Side-chain replacements in a minibinder directed at a DUF192 domain-containing protein

The target, a DUF192 domain-containing protein from Pseudomonadota, had the sequence: MSLLFLAGPSQASEEVVRLPVEQVIVTTDRGDIAFATEIATTDETRSRGLMFRRSMGEREAMLFHWPSPRLVSMWMRNTYLSLDMLFVAADGLVVHVQANTVPQSLDVLSAGREVTAVMELVAGTAAKLGIRPGSRLKHRFFNGS

The starting binder, a 70-residue miniprotein, had the sequence: MERVIVEVYEVEGQTILNLFGPVKASKSGNNFELYQNGKKFIVRKAEKLDDKHYLFSFKDRTFLIKIIKQ

Computed backbone of the complex, before any changes:
């Protein structure tokens, strides 16, 4: 049956999903940097993440957010872009930076402590802009707004 | 059966949530017996991603077994 040949569901699952964009500011020793940031706050949106993305701009990001602190790990399965991952505490403090992640790696990457958010940037961005542990995110998710 | 030490995670796409471990496990091919708190959990036909990473499904949820010592 030719219809079965044309109806491959696995290909549809690899489509890029875009999320609503909000500004997130990262405060560093060198000043504030604004990122146009896709916001992932549900199980479904966090699940997709940046998987299957082929490009991202230097001032674009994705912010994964959980309503309570938890032990979060990330990996690079089905993820083609090399990324910098910022692990962020409930008050917006960057507690760990996992720089230059390896595309499609199965390594489990974590901060080793509870966080409420992970912000993903194009690899090299953190080093270029001076984003380090101790930098702070400004956004409605942090510091009670 | 090969004895291994594993960590177990729930997989939500790019995010992975630590469930428990390190724990002792027994491995035979793609089958695992996990031991936690005196209880045994049976995993059959895990999907091998590489020598140290296996996926399994339970009640429509996806889990990762990461072997950290063999």
């Amino acid at each position: 049956m030719s219809l079965l040949f044309l109806a491959g569901p696995s290909q549809a699952s690899e489509e890029v999903v875009r999320l609503p964009v909000e500004q997130v500011i990262v405060t560093t020793d060198r000043g504030d940097i604004a990122f146009a940031t896709e916001i992932a706050t549900t199980d479904e949106t966090r699940s997709r993440g940046l998987m299957f993305r082929r490009s991202m701009g230097e001032r674009e990001a994705m912010l994964f957010h959980w309503p309570s602190p938890r032990l979060v790990s990330m990996w690079m399965r089905n993820t083609y872009l090399s990324l910098d991952m910022l692990f962020v505490a409930a008050d917006g403090l960057v507690v760990h930076v996992q720089a230059n992640t390896v595309p499609q790696s199965l390594d489990v990457l974590s901060a080793g402590r509870e966080v409420t958010a992970v912000m993903e940037l194009v690899a090299g961005t953190a080093a270029k802009l001076g984003i380090r542990p101790g930098s702070r995110l400004k956004h409605r998710f942090f510091n009670g707004s | 059966m090969e004895r291994v030490i594993v960590e177990v995670y729930e997989v939500e796409g790019q995010t992975i949530l630590n469930l428990f471990g390190p724990v002792k496990a027994s491995k035979s091919g793609n089958n695992f017996e996990l031991y936690q708190n005196g209880k045994k959990f049976i995993v059959r036909k895990a999907e091998k991603l590489d020598d140290k990473h296996y996926l399994f499904s339970f009640k429509d949820r996806t889990f990762l077994i990461k072997i950290i010592k063999q």

The site comprised a helical segment of the target around Arg46 and Ser47, the loop from Arg70 to Thr79, a second loop bearing Leu106 and Val108, and strand residues including Phe64, Trp66 and Glu120. The binder presented the hairpin formed by its first two strands, hydrogen bonding to the target's Ser47, Ser73 and Trp75, while its strands 6 to 8 reached Trp75 and Leu106. None of these binders was made or assayed, so all structures and effects on binding are predictions. Each round was compared with the parent, the best design up to that point.

Round 1. Thr15→Val, on the binder's second strand, was predicted to boost binding. Both side chains packed against the target's Arg46, Phe64, Trp66 and Met74. Valine has nearly the shape of threonine, with a methyl in place of the hydroxyl, so the gain probably came from removing a polar group from largely hydrophobic surroundings. This variant became the parent.

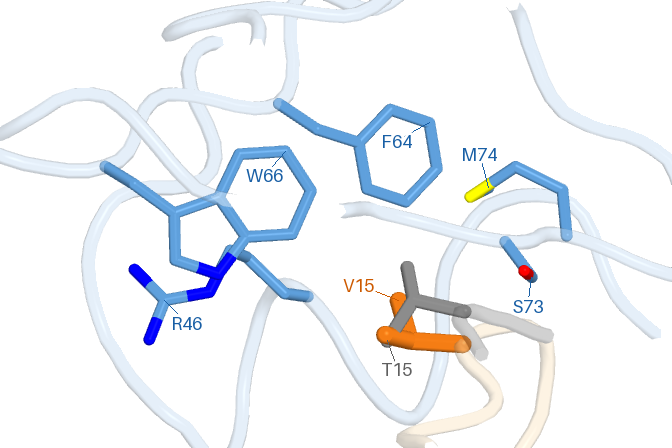
Thr15→Val beside the target's Arg46, Phe64, Trp66, Ser73 and Met74, with the old side chain in gray, the new in orange and target residues in blue. The close-ups each come from a single predicted structure, whose polar contacts are dashed; only those that persist from model to model count as bonds in the text.

Round 2. The replacement Asp50→Thr, on strand 6, was predicted to be deleterious. Either residue only grazed the target's Leu106. Elsewhere, the binder's His53 lost its hydrogen bond to the backbone of Leu106, while its Ile16 gained packing on the target's Met74 and Val108. These mixed changes offered no clear explanation, and the parent was kept.

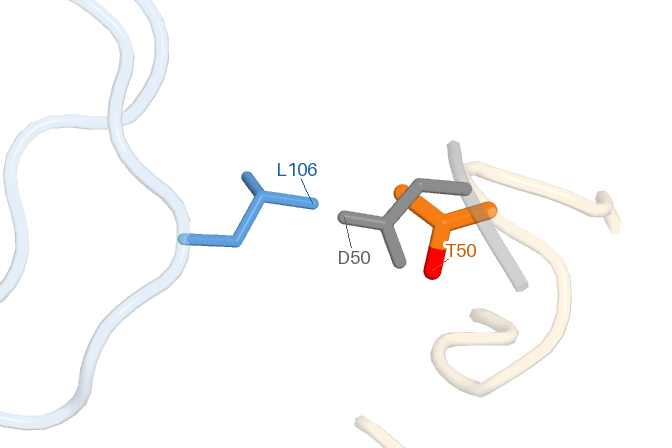
Asp50→Thr near the target's Leu106.

Round 3. With Tyr9→Met on the first strand, binding was predicted to diminish. Methionine still packed against the target's Val108, but the binder's His53 again lost its hydrogen bond. A flexible chain may have covered Val108 less well than a rigid aromatic ring, and Tyr9 was retained.

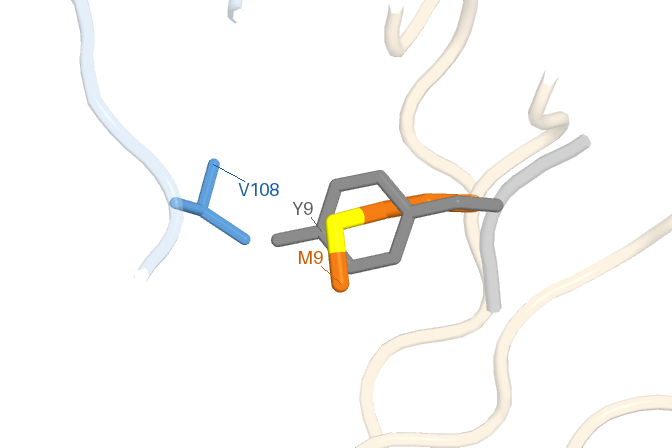
Tyr9→Met against the target's Val108.

Round 4. Ala46→Lys, in a binder loop, was predicted to be neutral. Neither residue made a lasting contact with the target. The binder's Glu47 gained a salt bridge to the target's Arg77 and its Leu49 packed on the same arginine, while the His53 hydrogen bond disappeared. Losing that bond therefore did not always bring a net penalty. The parent was unchanged.

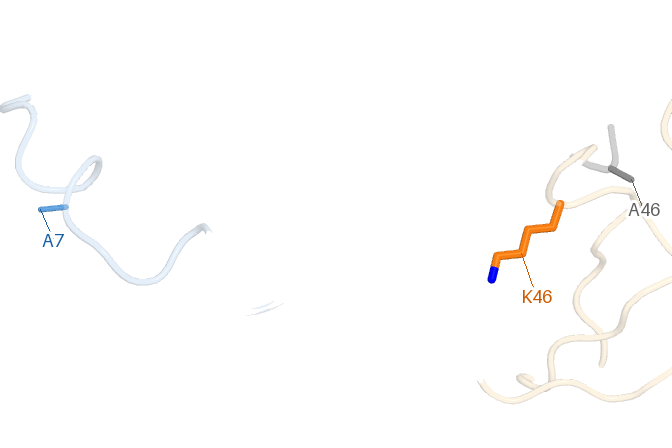
Ala46→Lys with the target's Ala7.

Round 5. Gly13→Tyr, in the hairpin turn, was predicted to diminish binding. The ring added packing on the target's Ser47, Arg48 and Met51, and the backbone hydrogen bond to Trp75 survived. However, binder residues 12 and 13 both lost their backbone hydrogen bonds to Ser47, and Val15 lost contact with the target's Arg46. The turn may have needed the small size or backbone freedom of glycine, which was kept.

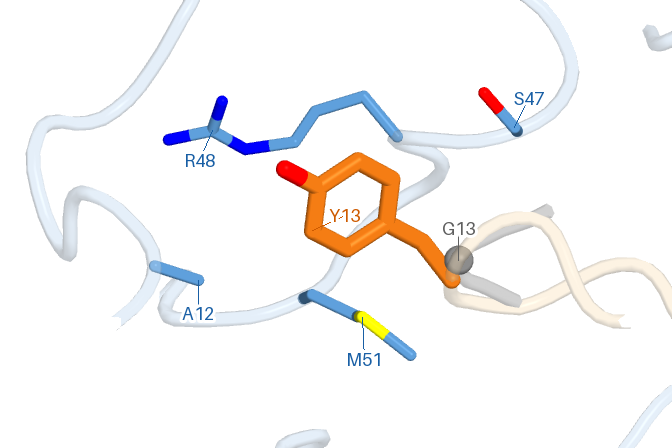
Gly13→Tyr among the target's Ala12, Ser47, Arg48 and Met51.

Round 6. On strand 8, Leu64→Ile was predicted to be strongly deleterious. Isoleucine packed on the target's Trp75 as leucine had, but the binder shifted on the target. Despite some new contacts, its residues 12, 13 and 14 all lost their backbone hydrogen bonds to the target's Ser47. Moving the side-chain branch closer to the backbone apparently altered the fit against Trp75 enough to unseat the turn. The replacement was discarded.

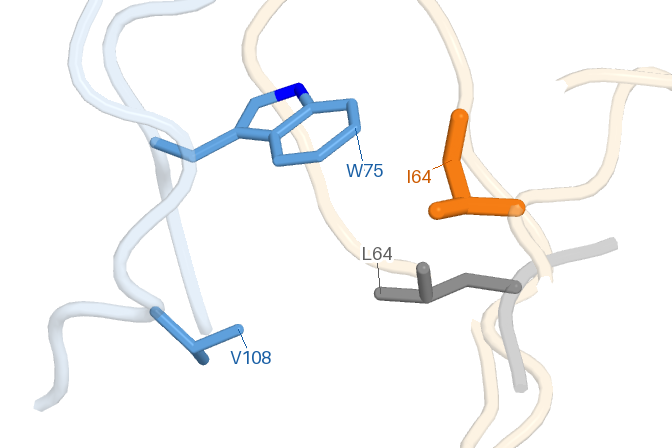
Leu64→Ile beside the target's Trp75 and Val108.

Round 7. Gln14→Glu in the turn and Ala46→Ile in a loop were together predicted to diminish binding. Glutamate preserved the backbone hydrogen bonds and the packing on the target's Met51 and Met74, but where glutamine had hydrogen bonded to the target's Glu120, two negative charges now lay close together. Since binder position 46 remained out of steady contact, repulsion was the likelier cause, although it was not tested alone. Neither replacement was kept.

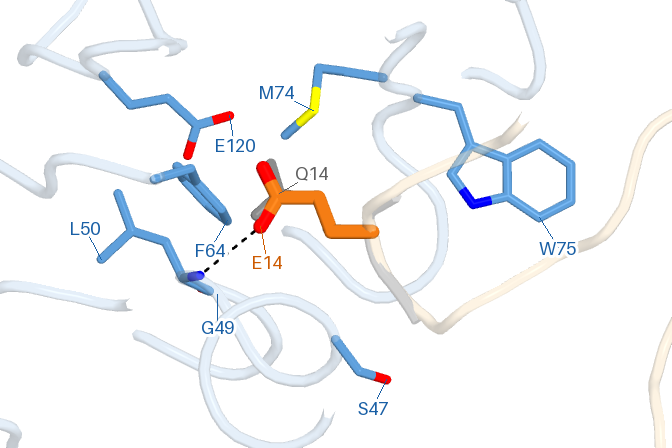
Gln14→Glu with the target's Ser47, Leu50, Met74, Trp75 and Glu120.

Round 8. The pairing of Gln14→Leu with Val43→Ile, on strand 5, was predicted to leave binding about the same. Leucine gave up the hydrogen bonds to the target's Glu120 and the Leu50 backbone, but kept the main-chain bonds to Ser47 and Trp75 and packed on Gly49, Met51 and Trp75. Binder position 43 made no steady contact before or after. Hydrophobic packing may have offset the lost polar interactions, and the parent stood.

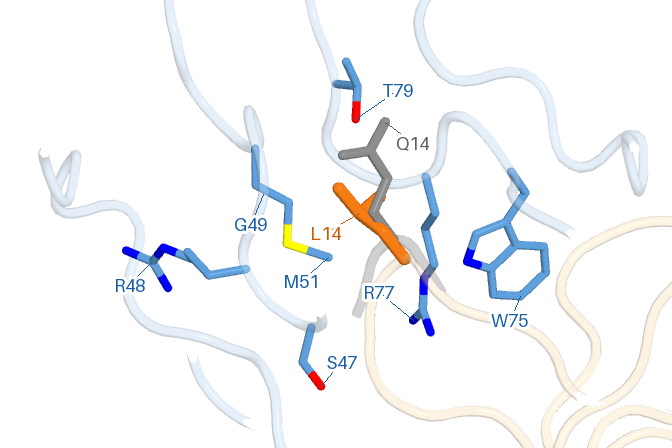
Gln14→Leu with the target's Ser47, Gly49, Met51, Trp75 and Thr79.

Round 9. Val11→Leu, on the first strand, was predicted to diminish binding sharply. Valine had packed on the target's Trp75, whereas the leucine variant could not be placed on the target with confidence, so its contacts could not be interpreted. The longer side chain may not have fitted, or the strand may have depended on a β-branched residue. Val11 was retained.

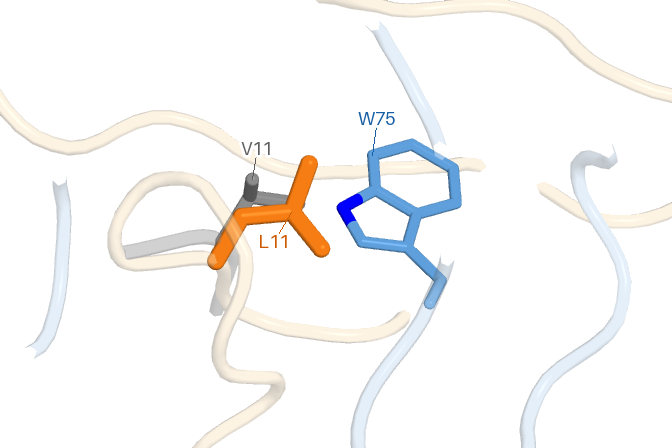
Val11→Leu near the target's Trp75.

Round 10. For Leu64→Lys, on strand 8, the predicted effect was severely deleterious. Lysine still lay against the target's Trp75 and added a hydrogen bond to the Leu106 backbone, while the binder's His53 lost its own bond there and Val15 lost contact with the target's Phe64. A new salt bridge from the binder's Glu47 to the target's Arg77 did not compensate. A flexible, charged chain was probably a poor substitute for leucine against the indole ring, and it was not adopted.

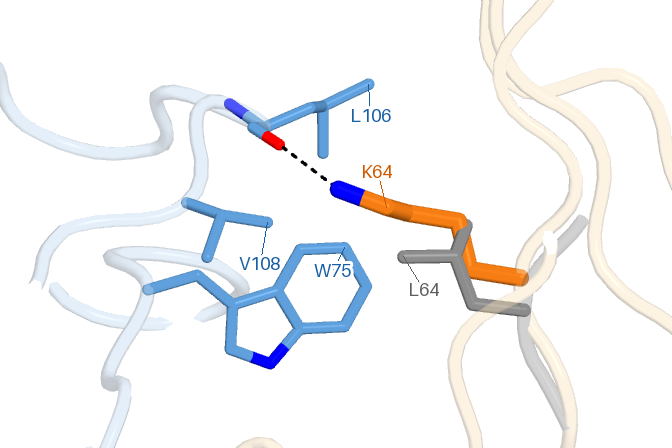
Leu64→Lys with the target's Trp75, Leu106 and Val108.

Round 11. Glu12→Gln, at the end of the first strand, and Gln14→Arg, in the turn, were jointly predicted to be beneficial. Gln12 kept the backbone hydrogen bond to the target's Ser47 while removing a negative charge from beside the target's Asp43. Arg14 retained the main-chain bonds and the packing on both methionines, and formed a salt bridge with the target's Glu120. It also traded the hydrogen bond to the Leu50 backbone for bonds to Thr79 and the Trp75 backbone. Both replacements plausibly improved the charge match, but their contributions could not be separated. The double variant became the parent.

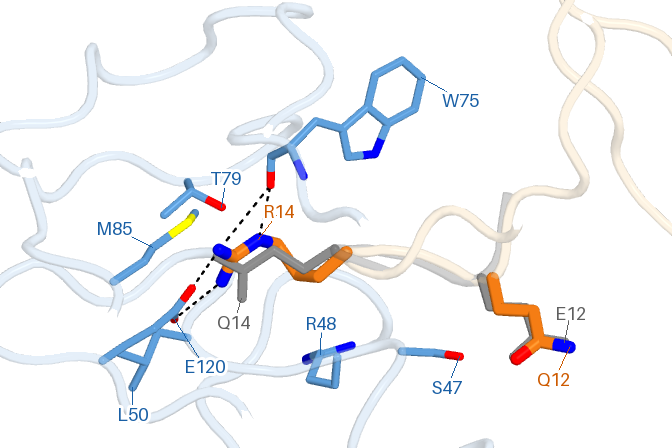
Gln14→Arg, made with Glu12→Gln, and the target's Ser47, Leu50, Trp75, Thr79 and Glu120.

Round 12. On the second strand, Leu17→Tyr was predicted to boost binding. In the parent, leucine had only brushed the target's Leu71. Tyrosine packed against the target's Trp66 and Arg70 and hydrogen bonded to Trp66. A longer aromatic side chain with a polar tip seemed able to engage a surface that leucine had left largely unused. It was carried forward.

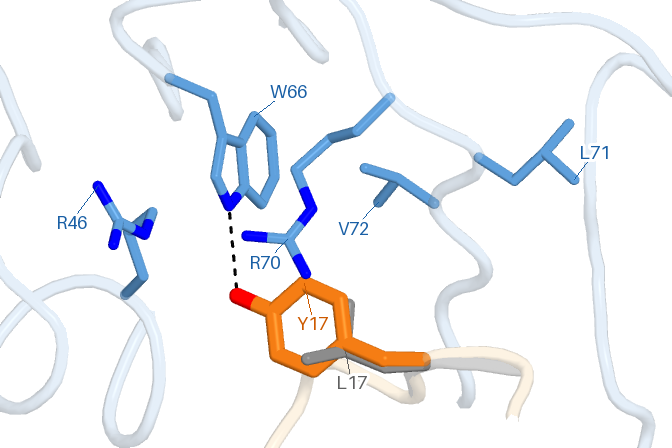
Leu17→Tyr with the target's Arg46, Trp66, Arg70, Leu71 and Val72.

Round 13. A neutral effect was predicted for Glu7→Asn, on the first strand. Neither side chain was in steady contact with the target, which probably explained why removing the charge mattered so little. The parent kept Glu7.

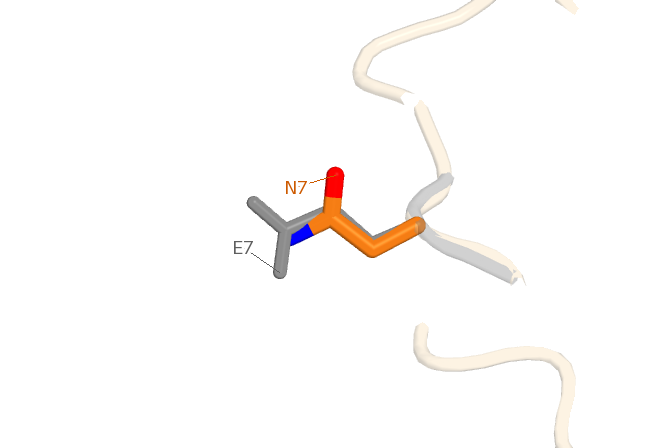
Glu7→Asn, with the old binder laid onto the new pose and no target residue close enough to be drawn.

Round 14. Ile16→Leu, on the second strand, was predicted to be beneficial. The main-chain hydrogen bonding to the target's Ser73 persisted, as did packing on Ser73 and Trp75. The side chain exchanged contact with the target's Val108 for contact with Met74, and the binder's Lys66 came to rest on Val108. Leucine's shape probably fitted this stretch of the target loop more closely, and the variant became the parent.

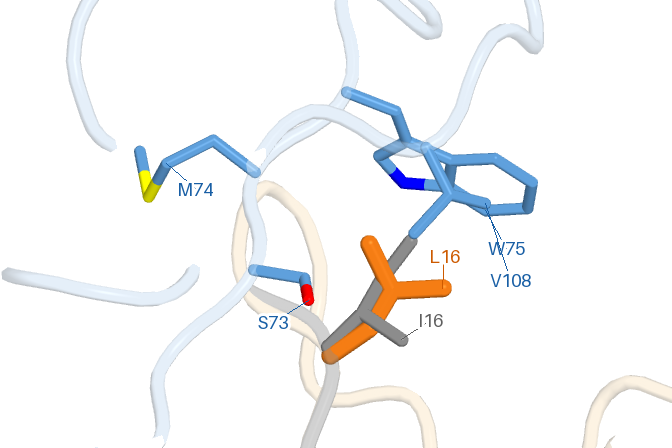
Ile16→Leu against the target's Ser73, Met74, Trp75 and Val108.

Round 15. Pro22→Ser, in a loop, and Arg61→Lys, on strand 8, were predicted to be neutral in combination. Neither position engaged the target steadily before or after, consistent with the lack of effect. Neither replacement was carried forward.

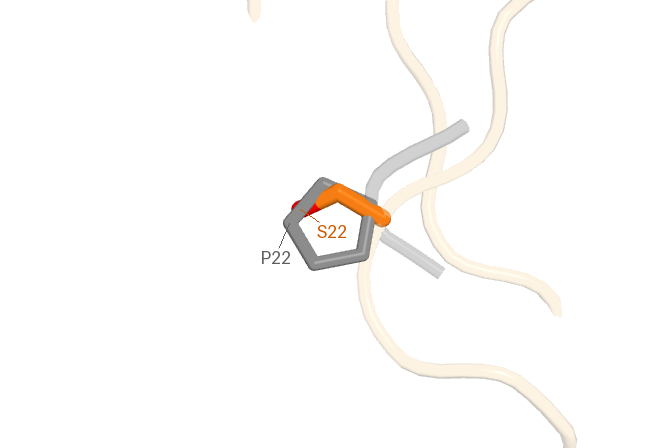
Pro22→Ser, with no target residue close enough to be drawn.

Round 16. Little change in binding was predicted for Leu49→Gln, on strand 6. Leucine had packed on the target's Trp75 and Leu106, and glutamine kept only the Leu106 contact. This position thus appeared to contribute less to the packing around Trp75 than binder positions 11 and 64. Leu49 remained in the parent.

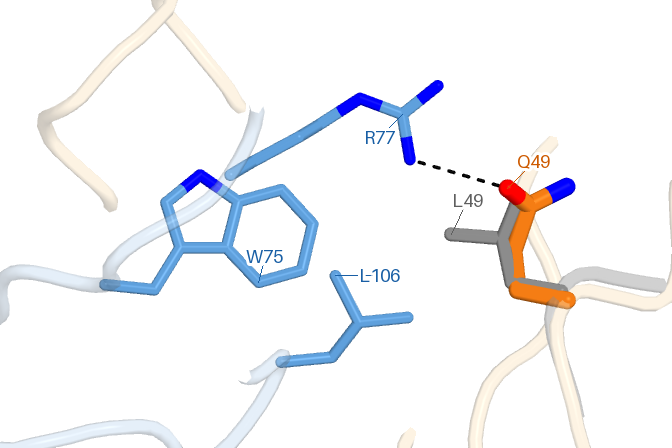
Leu49→Gln with the target's Trp75, Arg77 and Leu106.

Round 17. The loop replacements Lys45→Asn and Lys59→Glu were together predicted to be neutral. They made the binder more negative, but neither position held a contact with the target, so the charges were presumably too remote to matter. The parent was kept.

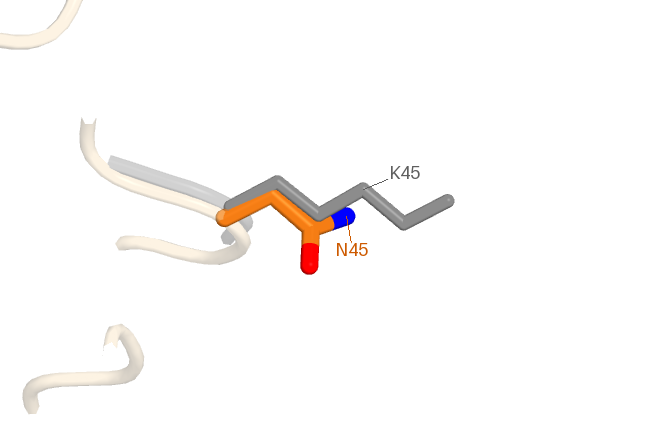
Lys45→Asn, with no target residue near enough to be shown.

Round 18. Gly21→Lys, in the loop after the second strand, was predicted to have no appreciable effect. Neither residue touched the target steadily. The binder's Lys66 lost its packing on the target's Val108, which suggested that this contact was dispensable. The replacement was not adopted.

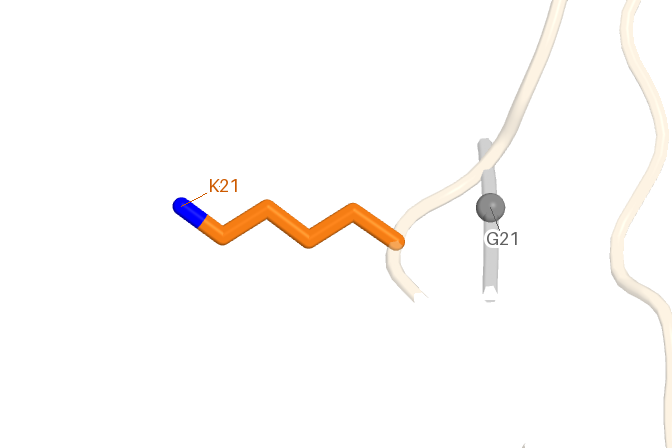
Gly21→Lys, with no target residue within drawing distance.

Round 19. Combining Gln12→Asn, on the first strand, with Leu64→Phe, on strand 8, was predicted to be deleterious. Asn12 packed on the target's Ser47 and hydrogen bonded to it and to the Asp43 backbone, in place of the earlier main-chain bond. Phe64 of the binder reached the target's Val108 as well as Trp75. Meanwhile, the binder's Leu49 lost contact with Trp75, Lys66 lost contact with Val108, and His53 lost its hydrogen bond. The larger ring may have displaced its neighbours, although the two replacements were not separated. The parent was retained.

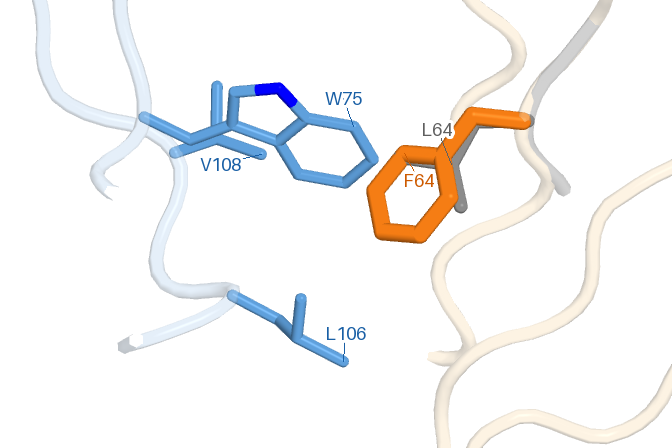
Leu64→Phe with the target's Trp75, Leu106 and Val108.

The best design overall was that of round 14, which carried Glu12→Gln, Gln14→Arg, Thr15→Val, Ile16→Leu and Leu17→Tyr. It was predicted to bind far better than the starting binder, with a confidently modelled interface.

Its sequence was: MERVIVEVYEVQGRVLYNLFGPVKASKSGNNFELYQNGKKFIVRKAEKLDDKHYLFSFKDRTFLIKIIKQ

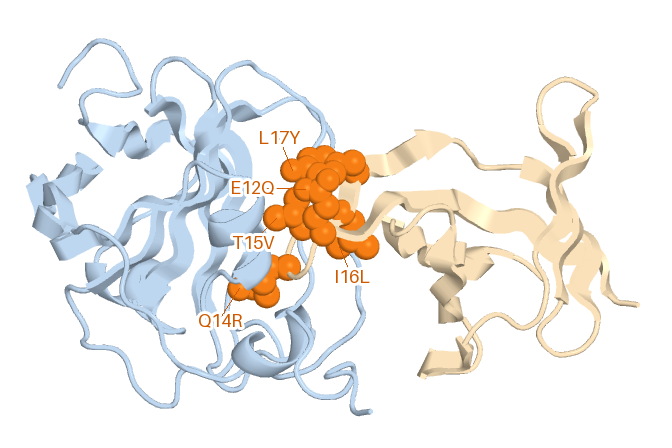
The whole final complex, with the target in pale blue, the binder in pale orange and the side chains that differ from the start as orange spheres.

Taken together, the predictions favored an interface carried by binder residues 11 to 17, anchored through the backbone to the target's Ser47, Ser73 and Trp75. They favored a compact hydrophobic valine at position 15 against the target's Trp66 and Met74, leucine at 16 along Ser73 to Trp75, and tyrosine at 17 against Trp66 and Arg70. In the turn they favored glycine at 13 and, as a pair, an uncharged glutamine at 12 near the target's Asp43 and an arginine at 14 reaching its Glu120. The binder's Tyr9 was preferred to methionine against the target's Val108, and its Asp50 to threonine for reasons that remained unclear.

The predictions argued most strongly against disturbing the binder's Val11 and Leu64, both packed on the target's Trp75, where even similar hydrophobic side chains fared much worse. They also disfavored a bulky residue at position 13 and, probably, an acidic one at 14. Replacements at positions without steady target contact brought no predicted gain on their own, and extra contacts did not help when they came at the expense of the existing fit.